Substitutions in a minibinder designed against UPF0125 protein HND53_11910

The target was UPF0125 protein HND53_11910 from Pseudomonadota, possibly a single domain of it.

Target sequence: MEPNETISVEVIYIEPNSENSLKLDLVKGSNIEQAIKTSGLLDCFPEIDLSVNKVGIFSKIQTLDTILQSGDRVEIYRPLLADPKEARRQRAKKK

Starting binder sequence: SDEAEKIRKAIEKIAEDFLKKKGESTKGVRAVVEEDDDEVIFYLYLPNGGYLYFYYEKDKDKKKFYFEDEEKVDEELLEILINFLSQ

Folding the sequences together gives this model.
Amino acid sequence: MEPNETISVEVIYIEPNSENSLKLDLVKGSNIEQAIKTSGLLDCFPEIDLSVNKVGIFSKIQTLDTILQSGDRVEIYRPLLADPKEARRQRAKKK
Amino acid sequence: SDEAEKIRKAIEKIAEDFLKKKGESTKGVRAVVEEDDDEVIFYLYLPNGGYLYFYYEKDKDKKKFYFEDEEKVDEELLEILINFLSQ
């Protein structure tokens, strides 16, 4: 088996009107944040803010430091209008 | 977890089937899951820019789903999802 120094991943920004997908090769051991920054999507979509937008792999929310595997699709989701944990806490208090 | 993934897929399929029944595109329907030690949260994104979320607490004997009603969500779809999550 040959040594594999790179992985191939897809990065997608999910928005209501379209899906914007980029394929890129990364160094083995790269994480989600590195994939997003390398993709150029932050330049194309200045509204993306990784401290606000949730990210994930195949519809599972992950942290930015999650290590990628070849074939992964990194997904950037649009921001939420409300914090689900705060909404839950308020509803529980009213009971 | 396997249970969270089953629910995620079911929510997504319910929304897709609803839109297909109405003759609408399913492009952009996406159910996403966030899970930690205490709770499981589901986000459902809809093609019209609407969204819903549901969550339950892991340490309860009975799952009680909490939701935030959102704009641009058809009342019929919401009722179907609530009924599914209630049983």

All structures and effects described here are model predictions, and none has been checked by experiment.

The first candidate carried the binder substitutions P47T and Y53F and scored level with the starting design, which remained the reference. The loop residue Pro47 had only grazed target Pro16, whereas Thr47 made a backbone hydrogen bond to target Asn17. On the third strand, Phe53 kept the tyrosine's contact with target Pro84 and also reached Leu80, suggesting that the hydroxyl was dispensable.

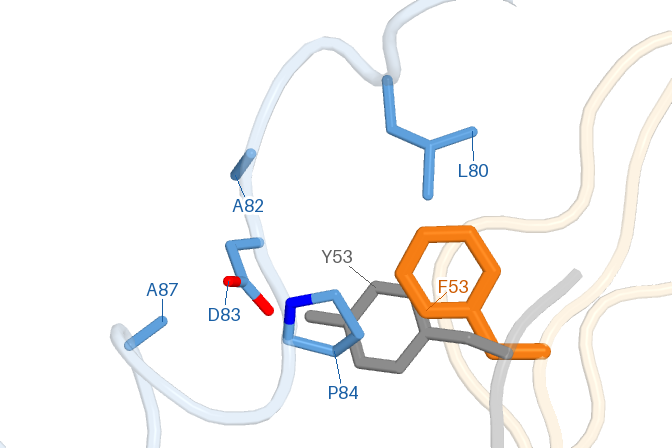
Y53F beside target Leu80, Pro84 and Ala87, with the old side chain in gray, the new one in orange and target residues in blue. These views use one predicted model apiece and draw its polar contacts as dashes; the text follows the consensus of the predictions, so the two can differ.

Y45F with F67Y left predicted affinity essentially unchanged. Phe45, on the binder's second strand, lay against target Tyr77, Arg78 and Leu80 just as the tyrosine had, so the ring appeared sufficient for this packing. Position 67 had no stable contact with the target in either form.

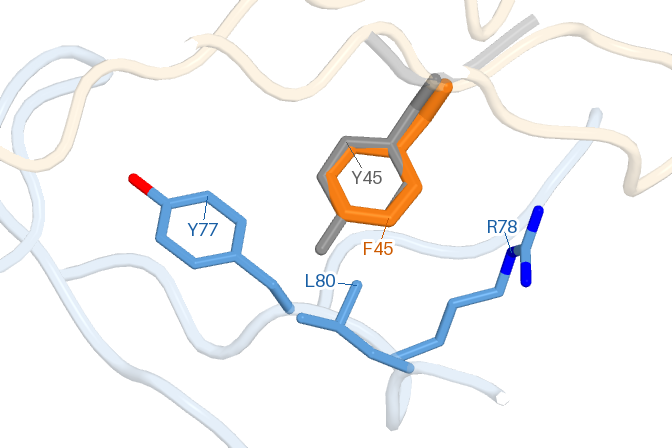
Y45F with target Tyr77, Arg78 and Leu80.

With E5D and V29L, predicted affinity rose, and this candidate became the reference. Asp5, in the first helix, rested against target Lys60, which Glu5 had not steadily touched. Loop position 29 stayed out of contact, but binder Lys27 and Pro47 gained backbone hydrogen bonds to target Asn17, while binder Tyr43 lost contact with target Ile61. Better seating of the loops may have contributed, although the two substitutions were not separated.

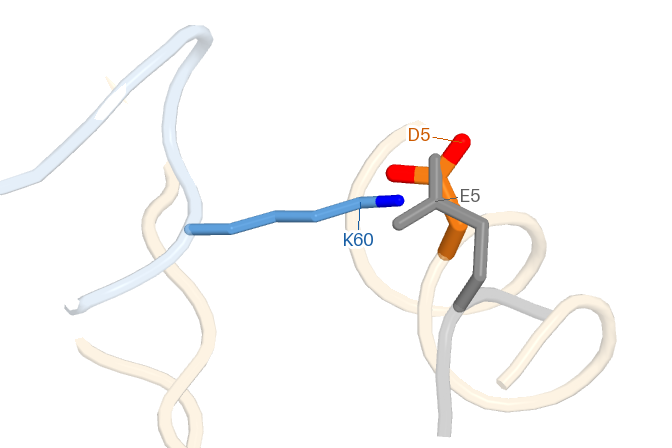
E5D next to target Lys60.

The pair R30F and E34R, both on the first strand, scored far below the reference. Arg30 had lain against target Ile14 and formed a salt bridge with Glu75, despite the like charge of nearby Arg73. Phe30 touched more of the target but could not form that bridge. Binder Glu34 had paired with target Lys54 and Lys85, whereas Arg34 put a positive charge near Lys54 and Arg89. The loss of charge complementarity at both sites probably outweighed the added packing.

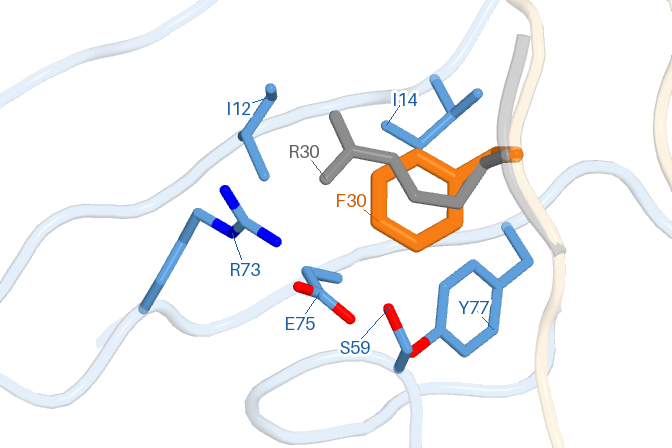
R30F among target Ile14, Ser59, Arg73, Glu75 and Tyr77.

The calculation was indifferent to E68Q with E70K. Neither of these fourth-strand positions engaged the target steadily before or after, which may explain why making them less acidic mattered little. Binder Tyr51 lost its packing with target Leu81 at no evident cost.

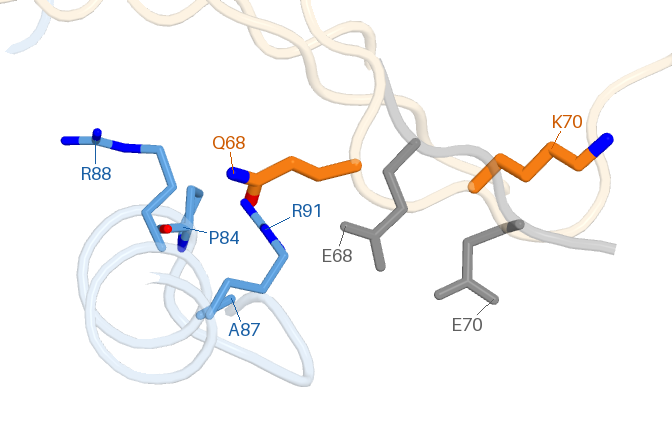
E68Q and E70K with target Pro84, Ala87, Arg88 and Arg91, the old binder overlaid on the new pose.

A candidate combining E34D and Y45T was predicted to bind more weakly. Asp34 kept its charge and its contact with target Ile61, but was apparently too short to sustain the salt bridges to Lys54 and Lys85. Thr45 only brushed target Arg78 and Leu80, where the tyrosine ring had lain against Tyr77 and Arg78. Either shortening could account for the decline.

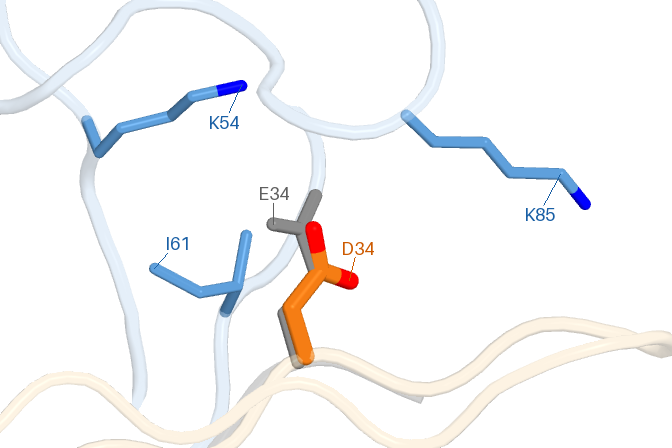
E34D with target Lys54, Ile61 and Lys85.

V33I together with Y53F scored about the same as the reference. Like the valine, Ile33 hydrogen-bonded through its backbone to the backbone of target Ser59 and Ile61, and its side chain met Lys60. Such strand-like pairing need not depend on an extra methyl group. Phe53 again added target Leu80 to the Pro84 contact without a net benefit.

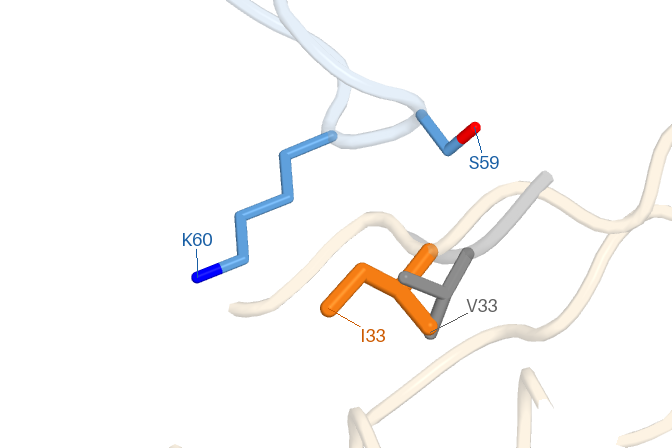
V33I beside target Ser59 and Lys60.

Introducing T26I and E57L had no clear effect on predicted affinity. Binder loop residue 26 skimmed target Glu19 as either threonine or isoleucine, and Leu57 gave up the glutamate's marginal contact with target Arg88. Neither hydrophobic side chain found a surface to settle against.

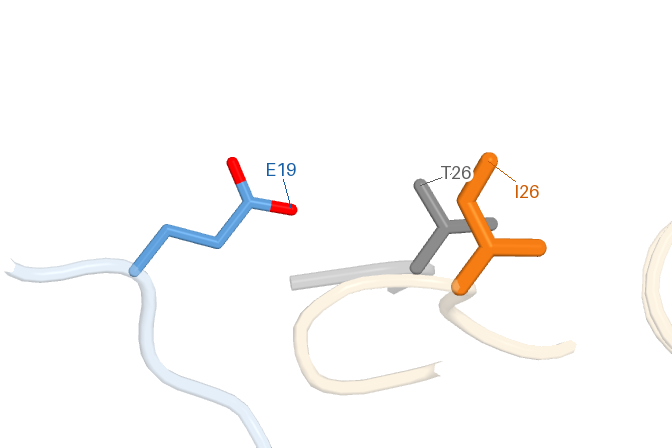
T26I near target Glu19.

Y53L with E70D was likewise neutral in the calculation. Leu53 lost the aromatic ring's contact with target Pro84 and only grazed Ala82, while position 70 remained out of contact. The tyrosine's packing therefore seemed to contribute little in this reference.

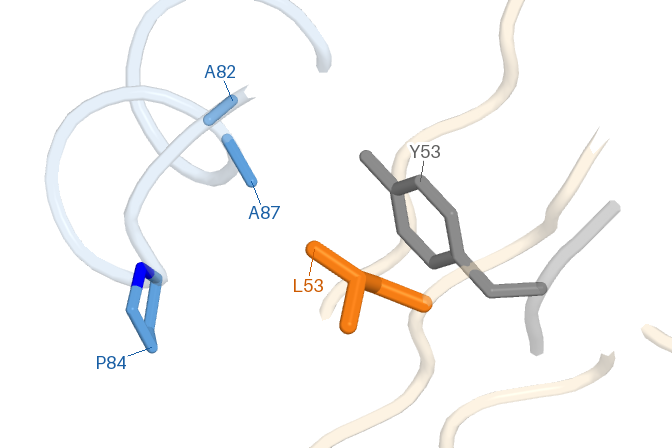
Y53L with target Ala82, Pro84 and Ala87.

The substitutions V33D and E68M were expected neither to help nor to hurt. Asp33 preserved the backbone bonds to target Ser59 and Ile61 and added a salt bridge to Lys60. That lysine also paired with binder Asp5, but now lay near the like charge of binder Arg8. Met68 settled against Pro84, Ala87 and Arg88 in the target's helix. These additional contacts brought no net gain, and the reference was retained.

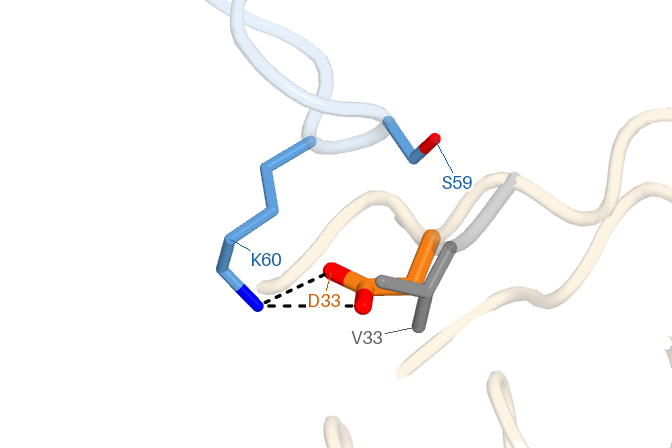
V33D beside target Ser59 and Lys60.

Predicted affinity fell sharply with R8T and V32W. Thr8, in the first helix, lost the arginine's contact with target Ser59. Trp32 touched the same target residues as the valine, Ser59, Ile61 and Tyr77, but with far more bulk. Elsewhere some backbone hydrogen bonds formed, while the bond from binder Gly50 to target Arg78 and the contact of binder Tyr43 with target Lys54 disappeared. The indole may have shifted a closely fitted strand, although the loss of Arg8 could also have mattered.

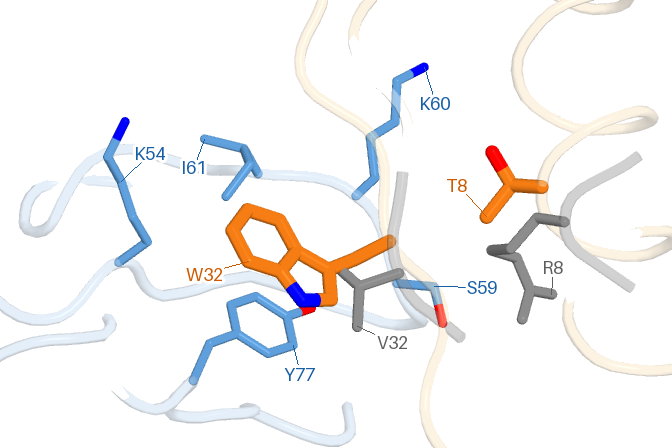
V32W and R8T with target Lys54, Ser59, Lys60, Ile61 and Tyr77.

I41N combined with L81I was favored by the calculation, and both were carried forward in a new reference. Asn41, on the second strand, touched target Lys85 as the isoleucine had, and binder position 81, in the second helix, made no steady contact in either form. The main difference lay nearby, where binder Asp36, Asp38 and Glu39 gained salt bridges to target Arg89. A polar residue at 41 may suit this charged region better, but its effect was not isolated.

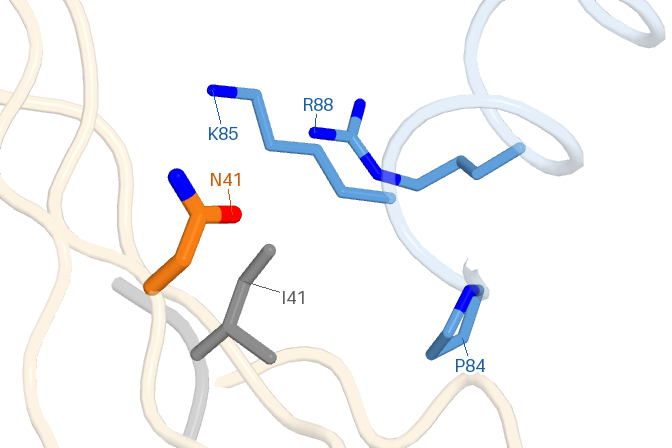
I41N with target Pro84, Lys85 and Arg88.

E39R with D69N scored on a par with the new reference. Arg39 lost the glutamate's salt bridges to target Arg88 and Arg89, and Asn69 exchanged contact with target Pro84 for a glancing one with Leu81. Binder Asn41, Tyr53 and Tyr55 also lost packing against Lys85 or Arg88 of the target. The contacts did not explain why these losses were tolerated.

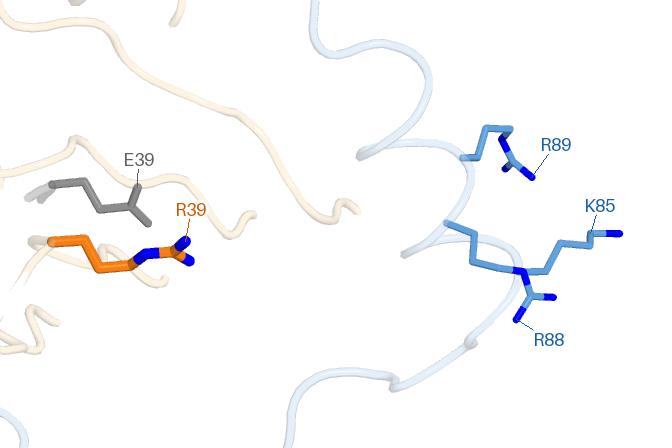
E39R near target Lys85, Arg88 and Arg89.

The candidate bearing R30G and A31S was strongly disfavored by the calculation. Glycine removed both the packing against target Ile14 and the salt bridge to Glu75, and may also have loosened the binder's first strand. Ser31 made a backbone hydrogen bond to target Ser59, which the alanine had only grazed, but this evidently did not compensate.

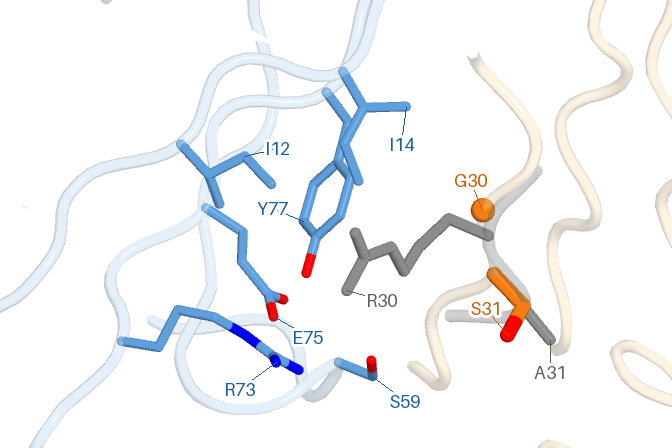
R30G and A31S with target Ile12, Ile14, Ser59, Arg73, Glu75 and Tyr77.

With E12Q and Y53W the binder was predicted to bind more tightly, and this candidate became the reference. Position 12, in the first helix, had no stable target contact before or after. Tyr53 had touched target Pro84 and Lys85 and hydrogen-bonded to Arg88, whereas Trp53 spread across the nonpolar Leu80, Pro84 and Ala87. Binder Gly28 gained a backbone bond to target Ser18, and salt bridges rearranged, with binder Asp36 moving to Arg88 and Glu34 losing Lys85. The broad indole plausibly suited this patch, but the gain could not be assigned to it alone.

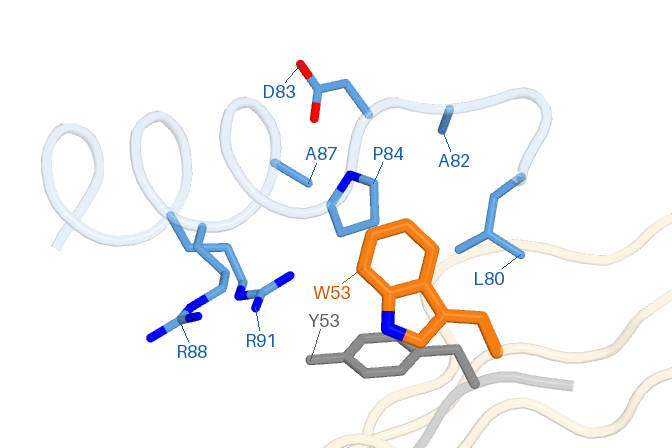
Y53W with target Leu80, Pro84, Ala87, Arg88 and Arg91.

S1I and R30Y together produced a large fall in predicted affinity. The binder's N-terminal residue remained out of contact. Tyr30 preserved the packing against target Ile14 but lost the salt bridge to Glu75, and binder Tyr45 lost its hydrogen bond to the backbone of target Arg78. As with phenylalanine and glycine at position 30, the result was consistent with a need for the arginine's charge.

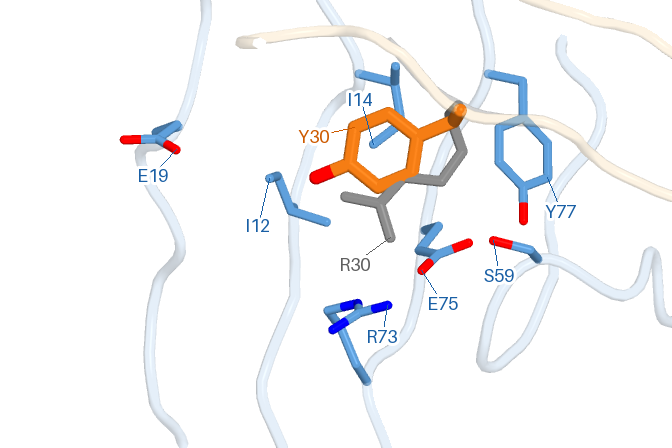
R30Y among target Ile14, Glu19, Arg73, Glu75 and Tyr77.

D36E with D69S made little difference to predicted binding. The longer Glu36 kept the salt bridge to target Arg88 and also reached Lys85, while Ser69 gave up a faint contact with target Ala82. Binder Asn41 gained a hydrogen bond to target Arg88, and binder Glu57 lost its bridge to Lys95. Such exchanges among exposed, flexible side chains may have roughly cancelled.

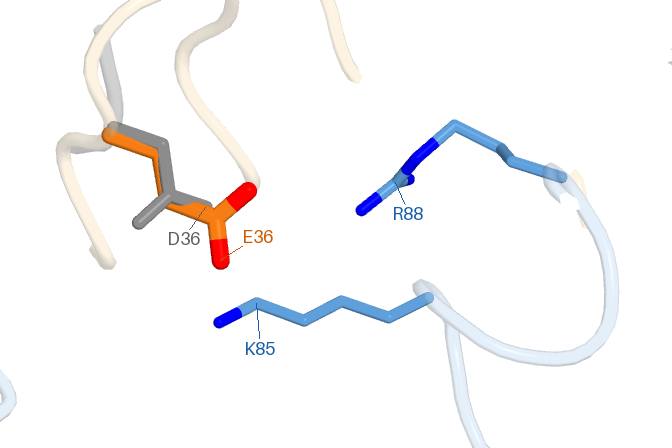
D36E with target Lys85 and Arg88.

G28P combined with V32F was expected to hurt substantially. Proline has no amide hydrogen and restricts the backbone, and although Pro28 touched target Pro16 through Glu19, it lacked the glycine's backbone bond to Ser18. Neighboring binder Lys27 also lost its backbone bond to target Asn17 and its packing against Asn17 and Ser18. Phe32, like the earlier tryptophan, added bulk against target Ser59, Ile61 and Tyr77 without finding new partners. Loop disruption, crowding or both may have been responsible.

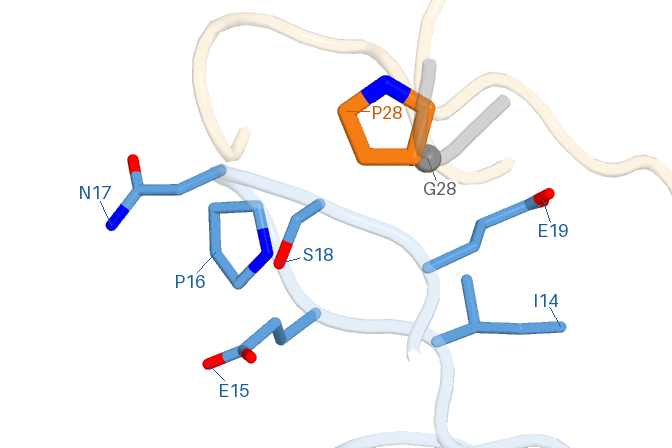
G28P beside the target loop from Ile14 to Glu19.

For W53A with E68D, predicted affinity held steady, so neither was adopted. Ala53 retained contact with target Pro84 but not with Leu80 or Ala87. Asp68 traded the glutamate's salt bridge to target Arg91 for one to Arg88 and also touched Pro84, while binder Glu34 and Asp36 regained target Lys85. Either these rearrangements offset the missing indole, or the tryptophan contributed less than its contacts suggested.

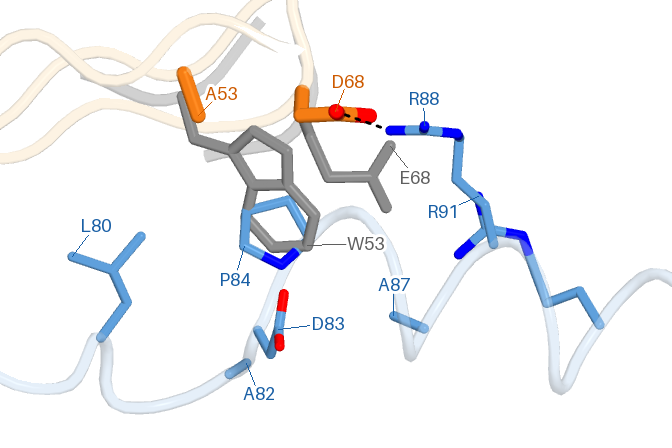
W53A and E68D with target Leu80, Pro84, Ala87, Arg88 and Arg91.

The best design overall was thus the reference containing E5D, E12Q, V29L, I41N, Y53W and L81I. It scored far above the starting design, and its interface was modelled with confidence.

Final binder sequence: SDEADKIRKAIQKIAEDFLKKKGESTKGLRAVVEEDDDEVNFYLYLPNGGYLWFYYEKDKDKKKFYFEDEEKVDEELLEIIINFLSQ

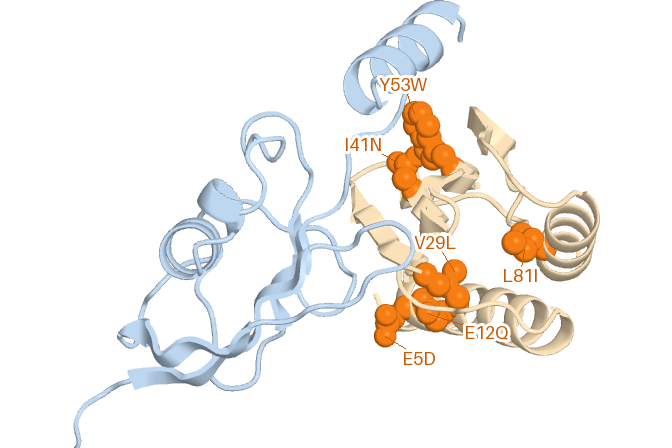
The final complex, with the target in pale blue, the binder in pale orange and side chains differing from the start as orange spheres.

Taken together, the predictions favored preserving the binder's first strand. They supported arginine at position 30, against target Ile14 and Glu75, a compact valine at 32, against Ser59, Ile61 and Tyr77, and a glutamate at 34 long enough to reach Lys54. Position 33 paired with the target through its backbone and accepted valine, isoleucine or aspartate. An aromatic ring at binder position 45, either tyrosine or phenylalanine, suited target Tyr77, Arg78 and Leu80. The favored designs also gained backbone bonds from binder Lys27, Gly28 and Pro47 to target Asn17 and Ser18.

The side facing the target's basic helix was more permissive. The best design placed acidic residues, the polar Asn41 and Trp53 there, but position 53 tolerated much smaller side chains, and individual salt bridges could be exchanged or lost with little predicted effect. The calculations argued against replacing Arg30, placing large aromatics at 32, shortening or reversing the charge of Glu34, shrinking residue 45 to threonine, or introducing proline at 28. Each of these was tried alongside another substitution, so the evidence was strongest at positions 30, 32 and 34, where different replacements pointed the same way.